Mutations in a nanobody against a YopX domain protein

The nanobody covers a surface of its target, a bacterial YopX domain-containing protein, that is made of strands, loops and a helical stretch and mixes aromatic with charged side chains. All structures and binding outcomes here are computed, and none is measured.

Target sequence: MGKKWPTNENIHIGGIFKETFRDECGSSCAFYQVVGKRAKTLVELRPIRGEDFVDETCNLGLGQVLVRPLPGQFFEDAEIITVGVCTPSAIDGRNWLHGRGEDSWRCFSEMRDGEIAHLSGYDGFYAIDKLKKEGKLPS

Starting nanobody: EVQLVESGGGLVQAGGSLGLSCSASGLISSENPMGWYRQAPGKQREFVARIYSSGTAYYADTVKGRFTISRDNAKNTVYLQMNSLKPEDTAVYYCSSRYLGGIQYWGQGTLVTVSS

Predicted starting complex, target first:
Amino acid sequence: MGKKWPTNENIHIGGIFKETFRDECGSSCAFYQVVGKRAKTLVELRPIRGEDFVDETCNLGLGQVLVRPLPGQFFEDAEIITVGVCTPSAIDGRNWLHGRGEDSWRCFSEMRDGEIAHLSGYDGFYAIDKLKKEGKLPS
Amino acid sequence: EVQLVESGGGLVQAGGSLGLSCSASGLISSENPMGWYRQAPGKQREFVARIYSSGTAYYADTVKGRFTISRDNAKNTVYLQMNSLKPEDTAVYYCSSRYLGGIQYWGQGTLVTVSS
Repeated sequence: MGKKWPTNENIHIGGIFKETFRDECGSSCAFYQVVGKRAKTLVELRPIRGEDFVDETCNLGLGQVLVRPLPGQFFEDAEIITVGVCTPSAIDGRNWLHGRGEDSWRCFSEMRDGEIAHLSGYDGFYAIDKLKKEGKLPS
Repeated sequence: EVQLVESGGGLVQAGGSLGLSCSASGLISSENPMGWYRQAPGKQREFVARIYSSGTAYYADTVKGRFTISRDNAKNTVYLQMNSLKPEDTAVYYCSSRYLGGIQYWGQGTLVTVSS
């Protein structure tokens, strides 16, 4: 018979996933929350906001900034995206999702409770300037 | 739903100047960083400049002092003023915008040719 294909059974509504981008300008990320499941194999994601912050581990000279996802804080104008399910990571058991069609190159990794993402480079420098202007960092 | 349309490309002599523009439509682009990348034949796409909604701008070292990025948030338009152009600046220039902090959108590109 055929192989068992990955299903959305272990993907929970409200689960948080991230997408990471890296290039010569540094790294950045985006957060998504599961808002639906369709068929046995599909998941619906909505983009959510994140909160930038720093602690003593950040190298501000490299634009390093920490980012936590903000569950329920959706971008109202953002389209819901439908994604497929990957086989979970054999290394750490993380669930992964993948884009479909022309977006099949996109990968989304599950975030565990309390897990923090990071920025570096230009997006990080911009975030640091904002935090300074908001009084959350010394000038 | 996001569309980016570049204009302003063309042929220019070395030492000359050229202005590019890019109009964005779709979601709220004033919250998104916008920028320019370029790709010469046989090379990977490379960063040129990025501007944030605050007006803060960053440049690749190869263009600093010669190129200026600016944006008009009311028109959802980003501009790239290119001065002191060199043959090495010949490339297809792509406008970019980062939707919602993650997805990067690209225009179809506009060709800039700098002749010696």

Numbering runs sequentially along each chain and follows no antibody scheme. Every mutation is in the binder, and each step is made on the running best and compared with it.

Step 1 is Tyr52Thr in CDR2. The tyrosine hydrogen-bonds to target Asp123 and rests against both that residue and Tyr126. With this mutation, predicted affinity slips, and it is not kept. The variant cannot be placed reliably on the target. Threonine probably lacks the reach and the ring surface to engage this helix as tyrosine does.

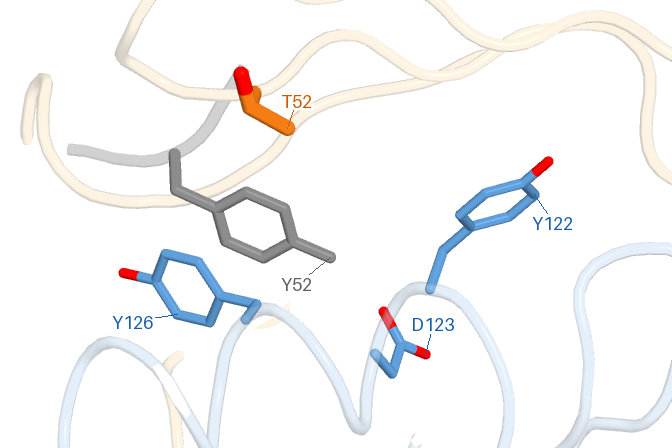
Tyr52Thr beside target Tyr122, Asp123 and Tyr126, with the old side chain gray, the new one orange and target residues blue. Dashes in these pictures mark polar contacts in a single prediction; the text follows the consensus of the predictions, so the two can differ.

Step 2 is Arg98Lys in CDR3, where the arginine forms a salt bridge with target Asp123. In a word, the prediction is better, and Lys98 is carried forward. Lysine keeps the bridge and adds a hydrogen bond to target Ser28. The binder also settles differently: its Glu31 gains a backbone hydrogen bond with target Tyr126, and its Tyr52 takes over from its Phe47 against target Tyr122. The slimmer cation may permit this rearrangement.

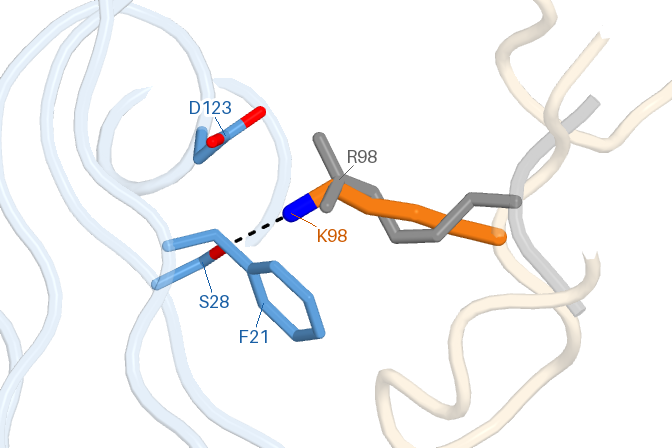
Arg98Lys with target Phe21, Ser28 and Asp123.

Step 3 combines Tyr52Glu, Gly101Ile and Tyr105Phe. Binder Tyr52 touches target Tyr122 and hydrogen-bonds to Asp123. Gly101 grazes target Cys29, Ala30 and Phe75, and Tyr105 grazes target Ala78. The computed result is a large regression from the running best, with no dependable binding geometry. Glutamate would put a negative charge near target Asp123, a plausible cause, although the three mutations cannot be separated.

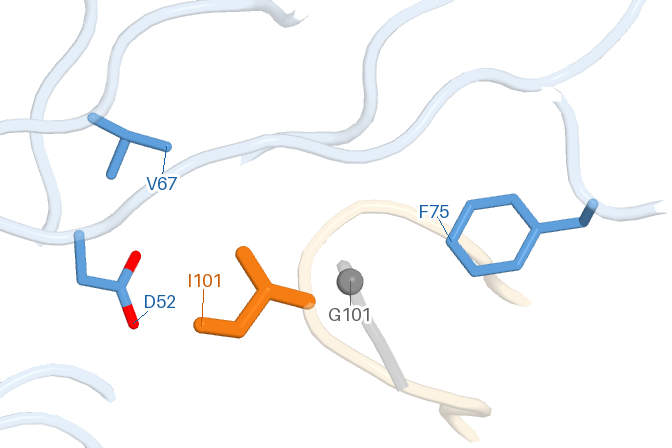
Gly101Ile with target Asp52, Val67 and Phe75, the variant laid onto the earlier design's pose.

Step 4 combines Tyr52Leu, Leu100Gln and Ile103Lys. Binder Tyr52 has the same partners as before, Leu100 brushes target Phe75 and Lys130, and Ile103 lies against target Pro47 and Phe75. Modelled affinity decreases sharply, and again the placement is uncertain. Leucine cannot supply the tyrosine's side-chain hydrogen bond, and lysine brings charge to a nonpolar patch. Either could contribute, though loss of Tyr52 is common to all three unplaced variants.

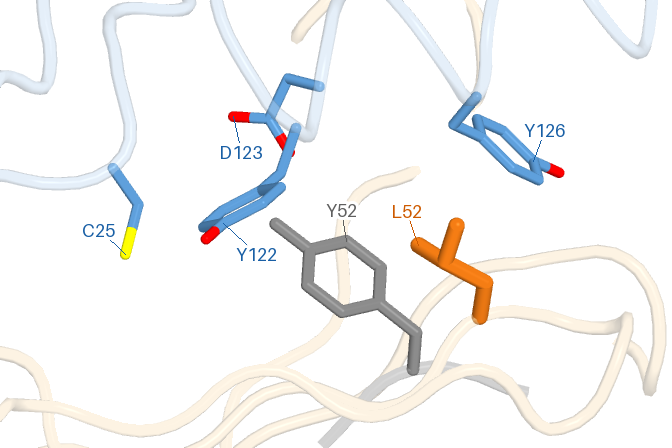
Tyr52Leu with target Cys25, Tyr122, Asp123 and Tyr126.

Step 5 is Ile103Pro alone, replacing the CDR3 side chain that meets target Pro47 and Phe75. Predicted binding improves, and Pro103 is retained. Proline keeps both partners. Elsewhere, binder Tyr52 and Leu100 come against target Asp123, and binder Ser53 hydrogen-bonds to target Tyr126. The ring may steady the loop while still offering a nonpolar face.

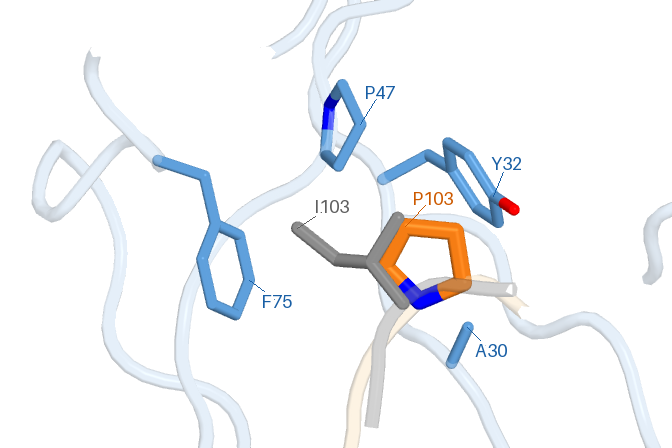
Ile103Pro with target Ala30, Tyr32, Pro47 and Phe75.

Step 6 is Gly101Asn. The glycine makes only glancing contact with target Cys29, Ala30, Phe31, Ile48 and Gly50. Here the predicted affinity climbs, and Asn101 joins the running best. Asparagine hydrogen-bonds to target Asp52 and leans on Val67, while binder Tyr99 reaches target Asp77. The amide appears to fill an open space and give the carboxylate a donor, outweighing the loss of binder Lys98's bond to target Ser28 and binder Leu100's contact with target Asp123.

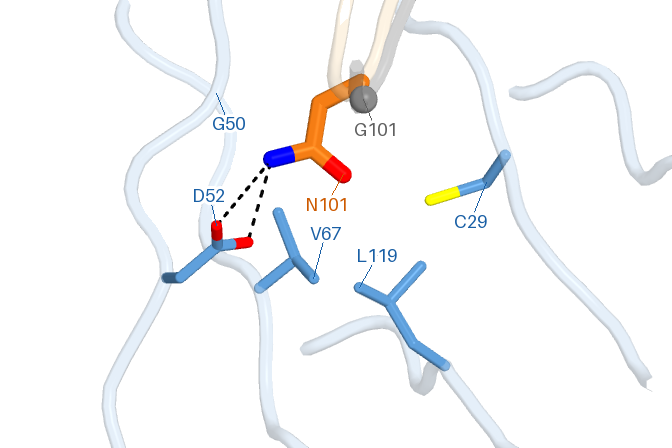
Gly101Asn with target Cys29, Gly50, Asp52, Val67 and Leu119.

Step 7 is Gln104Arg, at a CDR3 position that rests on target Phe21. The modelled outcome is better, and Arg104 is kept. Arginine touches the same ring and finds no new partner, so the contacts do not explain the gain. A cation–π interaction is one possibility.

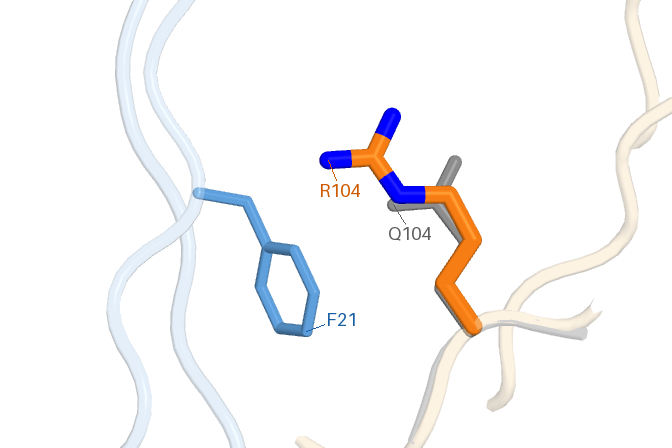
Gln104Arg with target Phe21.

Step 8 is Tyr99Leu, where the tyrosine now lies against target Phe75. The prediction shows essentially no change from the running best, which keeps Tyr99. Leucine preserves the contact, suggesting that it does not require an aromatic ring. Other changes seem to cancel: binder Pro103 trades target Phe75 for Tyr32, for example, and binder Leu27 reaches target Ala78 while binder Gly102 loses a backbone hydrogen bond to target Cys29.

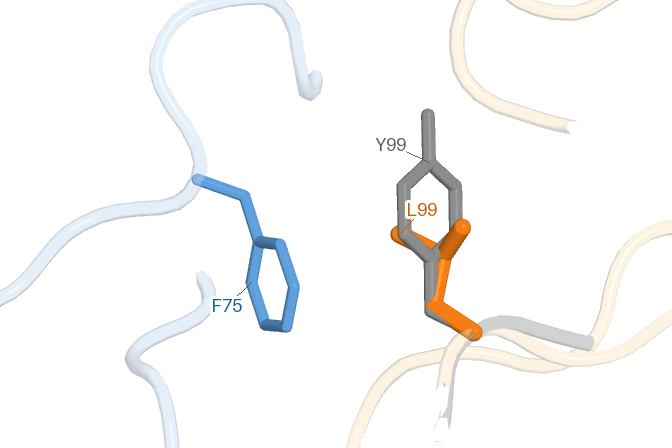
Tyr99Leu with target Phe75.

Step 9 is Ser54Asp in CDR2, replacing a serine that only skims target Tyr126. Computed affinity roughly matches the running best, and Ser54 stays. Aspartate forms a salt bridge with target Lys133 but also approaches target Asp129. Attraction and repulsion probably offset each other.

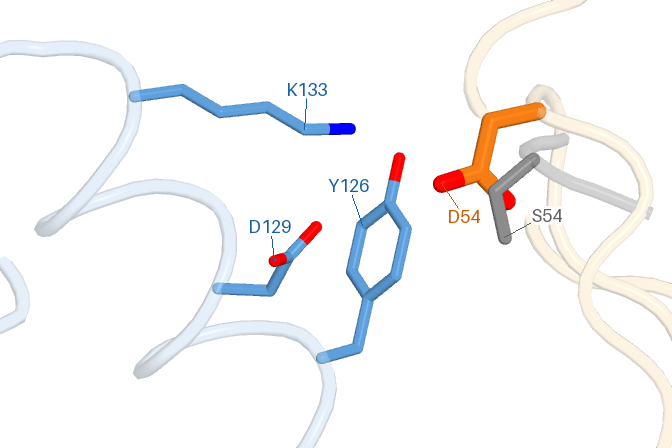
Ser54Asp with target Tyr126, Asp129 and Lys133.

Step 10 combines Lys98Phe, Pro103Leu and Arg104Tyr. By now binder Lys98 lies along target Phe21 and hydrogen-bonds to the Cys29 backbone. Pro103 meets target Pro47 and Phe75, and Arg104 meets target Phe21. Predicted binding worsens greatly. Phe98 finds no lasting partner and Leu103 keeps only target Pro47, although Tyr104 contacts target Phe21 and Ala30 and hydrogen-bonds to Ser28. Binder Tyr52 also loses contacts with target Tyr122 and Asp123. Together, these CDR3 mutations seem to loosen CDR2's hold on the helix.

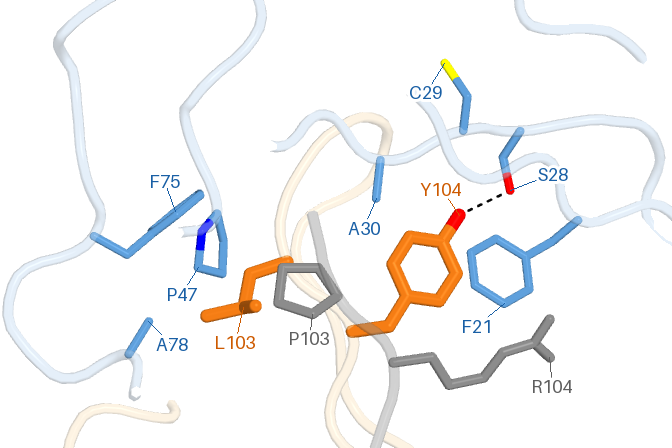
Pro103Leu and Arg104Tyr with target Phe21, Ser28, Cys29, Ala30, Pro47 and Phe75.

Step 11 combines Ser53Arg, Leu100Ile and Gly102Pro. Binder Ser53 hydrogen-bonds to target Tyr126, Leu100 rests against that ring, and Gly102 shares a backbone hydrogen bond with target Cys29. With these mutations, expected affinity falls steeply. The binder moves, Arg53 and Ile100 have no stable contacts, and Pro102 lands on target Trp105. Proline has no backbone NH to donate and restricts the loop, which may contribute, but none of the three is tested alone.

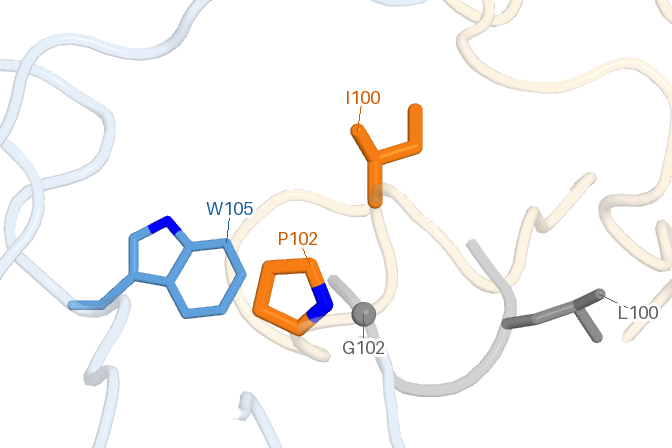
Gly102Pro and Leu100Ile with target Trp105, the old binder laid onto the new pose.

Step 12 is Gly102Leu alone, at the glycine bonded to the backbone of target Cys29. The predicted outcome is far worse. Leucine contacts target Glu19, Phe21, Ser28, Cys29 and Ala30, but the backbone bond disappears and the binder is repositioned. Its Tyr52 leaves target Tyr122, and its Lys98 leaves target Phe21 for Asp123. A side chain here probably prevents the loop from lying close to the strand, and the added contacts do not compensate.

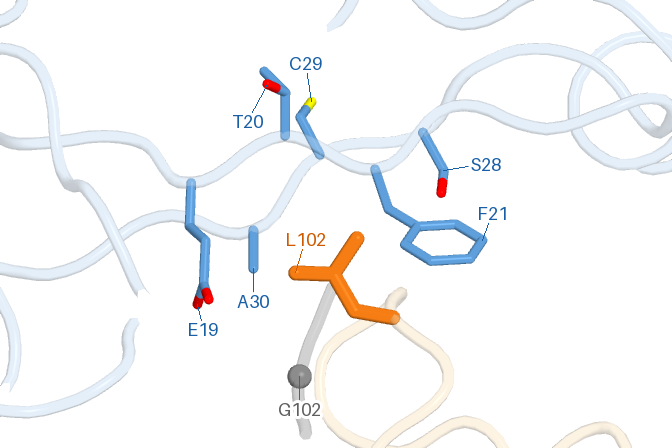
Gly102Leu with target Glu19, Thr20, Phe21, Ser28, Cys29 and Ala30, the old binder laid onto the new pose.

Step 13 is Leu27Ile in CDR1, where the leucine touches target Asp77. The computed result is about level with the running best, so Leu27 remains. Isoleucine makes the same contact, and this site appears indifferent to the branching of the side chain.

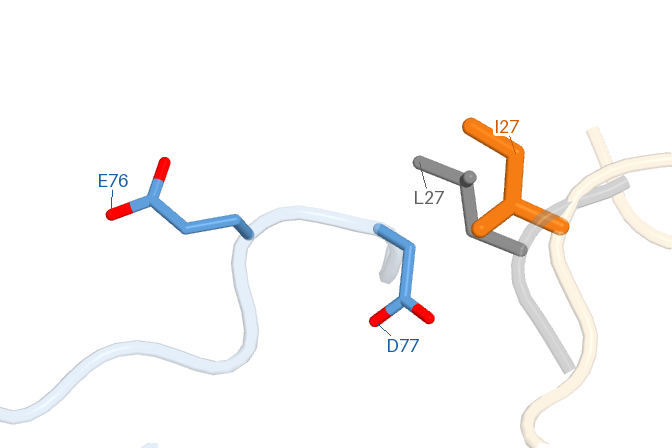
Leu27Ile with target Glu76 and Asp77.

Step 14 combines Pro33Ala, Tyr99Phe and Leu100Arg. Binder Pro33 just reaches target Asp123, Tyr99 lies against target Phe75, and Leu100 against target Tyr126. Modelled affinity increases, and all three are carried forward. Ala33 and Phe99 make no persistent contact, whereas Arg100 forms salt bridges with target Asp52 and Glu134 and runs alongside Lys130. Binder Ile28 settles against target Phe75, Asp77 and Ala78, while binder Leu27 loses its contact and Gly102 its backbone bond. The charge pairing is a plausible source of the gain, but no variant isolates it.

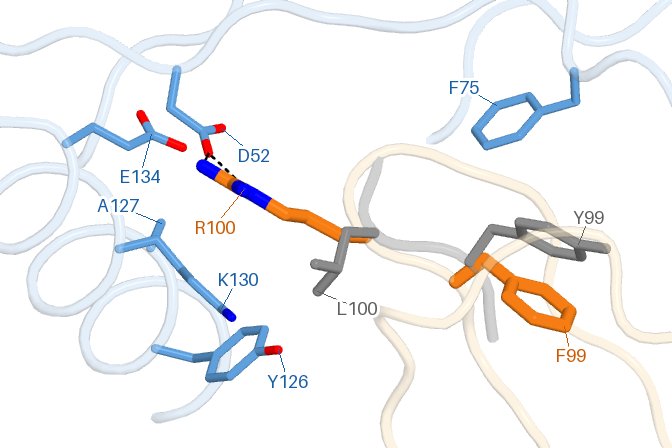
Leu100Arg and Tyr99Phe with target Asp52, Phe75, Tyr126, Ala127, Lys130 and Glu134.

Step 15 combines Asn101Ala, Gly102Ser and Pro103Ala. Binder Asn101 hydrogen-bonds to target Asp52 and touches Gly50 and Val67. Gly102 grazes target Phe21, Cys29, Ala30 and Phe75, and Pro103 sits against target Tyr32, Pro47 and Phe75. Predicted binding worsens markedly. The binder adopts a different position, with Ala101 against target Ser28 and Cys29 and with Ser102 and Ala103 making only faint contacts. Binder Lys98 loses its bond to target Cys29. Removing the amide, the glycine and the ring together probably undoes the loop's fit.

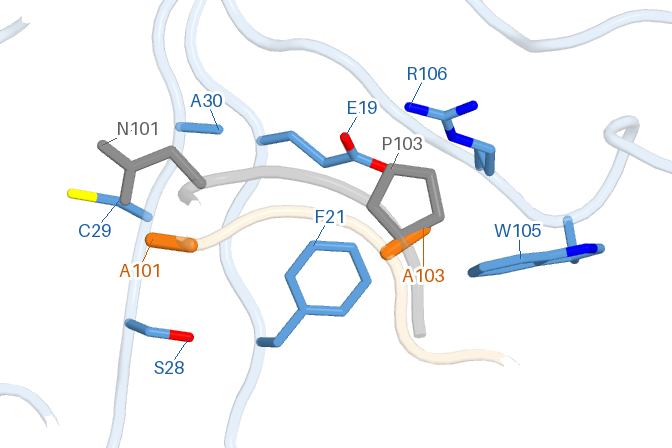
Asn101Ala and Pro103Ala with target Glu19, Phe21, Ser28, Cys29, Ala30, Trp105 and Arg106, the old binder laid onto the new pose.

The overall best is the design from step 14, which carries Pro33Ala, Arg98Lys, Tyr99Phe, Leu100Arg, Gly101Asn, Ile103Pro and Gln104Arg. It is predicted to bind far better than the starting nanobody, and its interface is modelled with confidence.

Final nanobody: EVQLVESGGGLVQAGGSLGLSCSASGLISSENAMGWYRQAPGKQREFVARIYSSGTAYYADTVKGRFTISRDNAKNTVYLQMNSLKPEDTAVYYCSSKFRNGPRYWGQGTLVTVSS

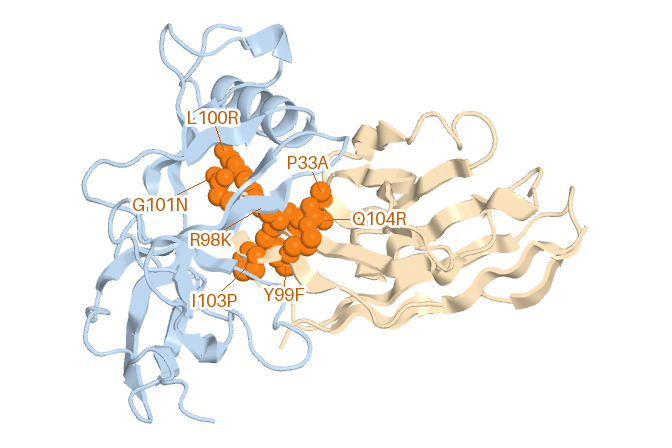
The final complex, with the target pale blue, the binder pale orange and side chains that differ from the start as orange spheres.

The predictions favor a binder that holds the target's helical stretch with CDR2 and its strands with CDR3. At the helix, they favor tyrosine at binder position 52, against target Tyr122, Asp123 and Tyr126. It is flanked by binder Arg50, which pairs with target Asp23 and Asp123, and binder Ser53, which bonds to target Tyr126, though neither is varied alone. In CDR3, they favor lysine at 98 and arginine at 104 against target Phe21, an amide at 101 for target Asp52, glycine at 102, and proline at 103 against target Tyr32, Pro47 and Phe75. Arginine at 100 suits target Asp52 and Glu134, with support only from a combined step.

Binder positions 27, 54 and 99 tolerate the substitutions tried singly, with little predicted change. The predictions argue against replacing binder Tyr52, adding bulk at 102, or remodelling the 101–103 segment wholesale, and they do not reward extra local contacts that come at the cost of the hold on the helix.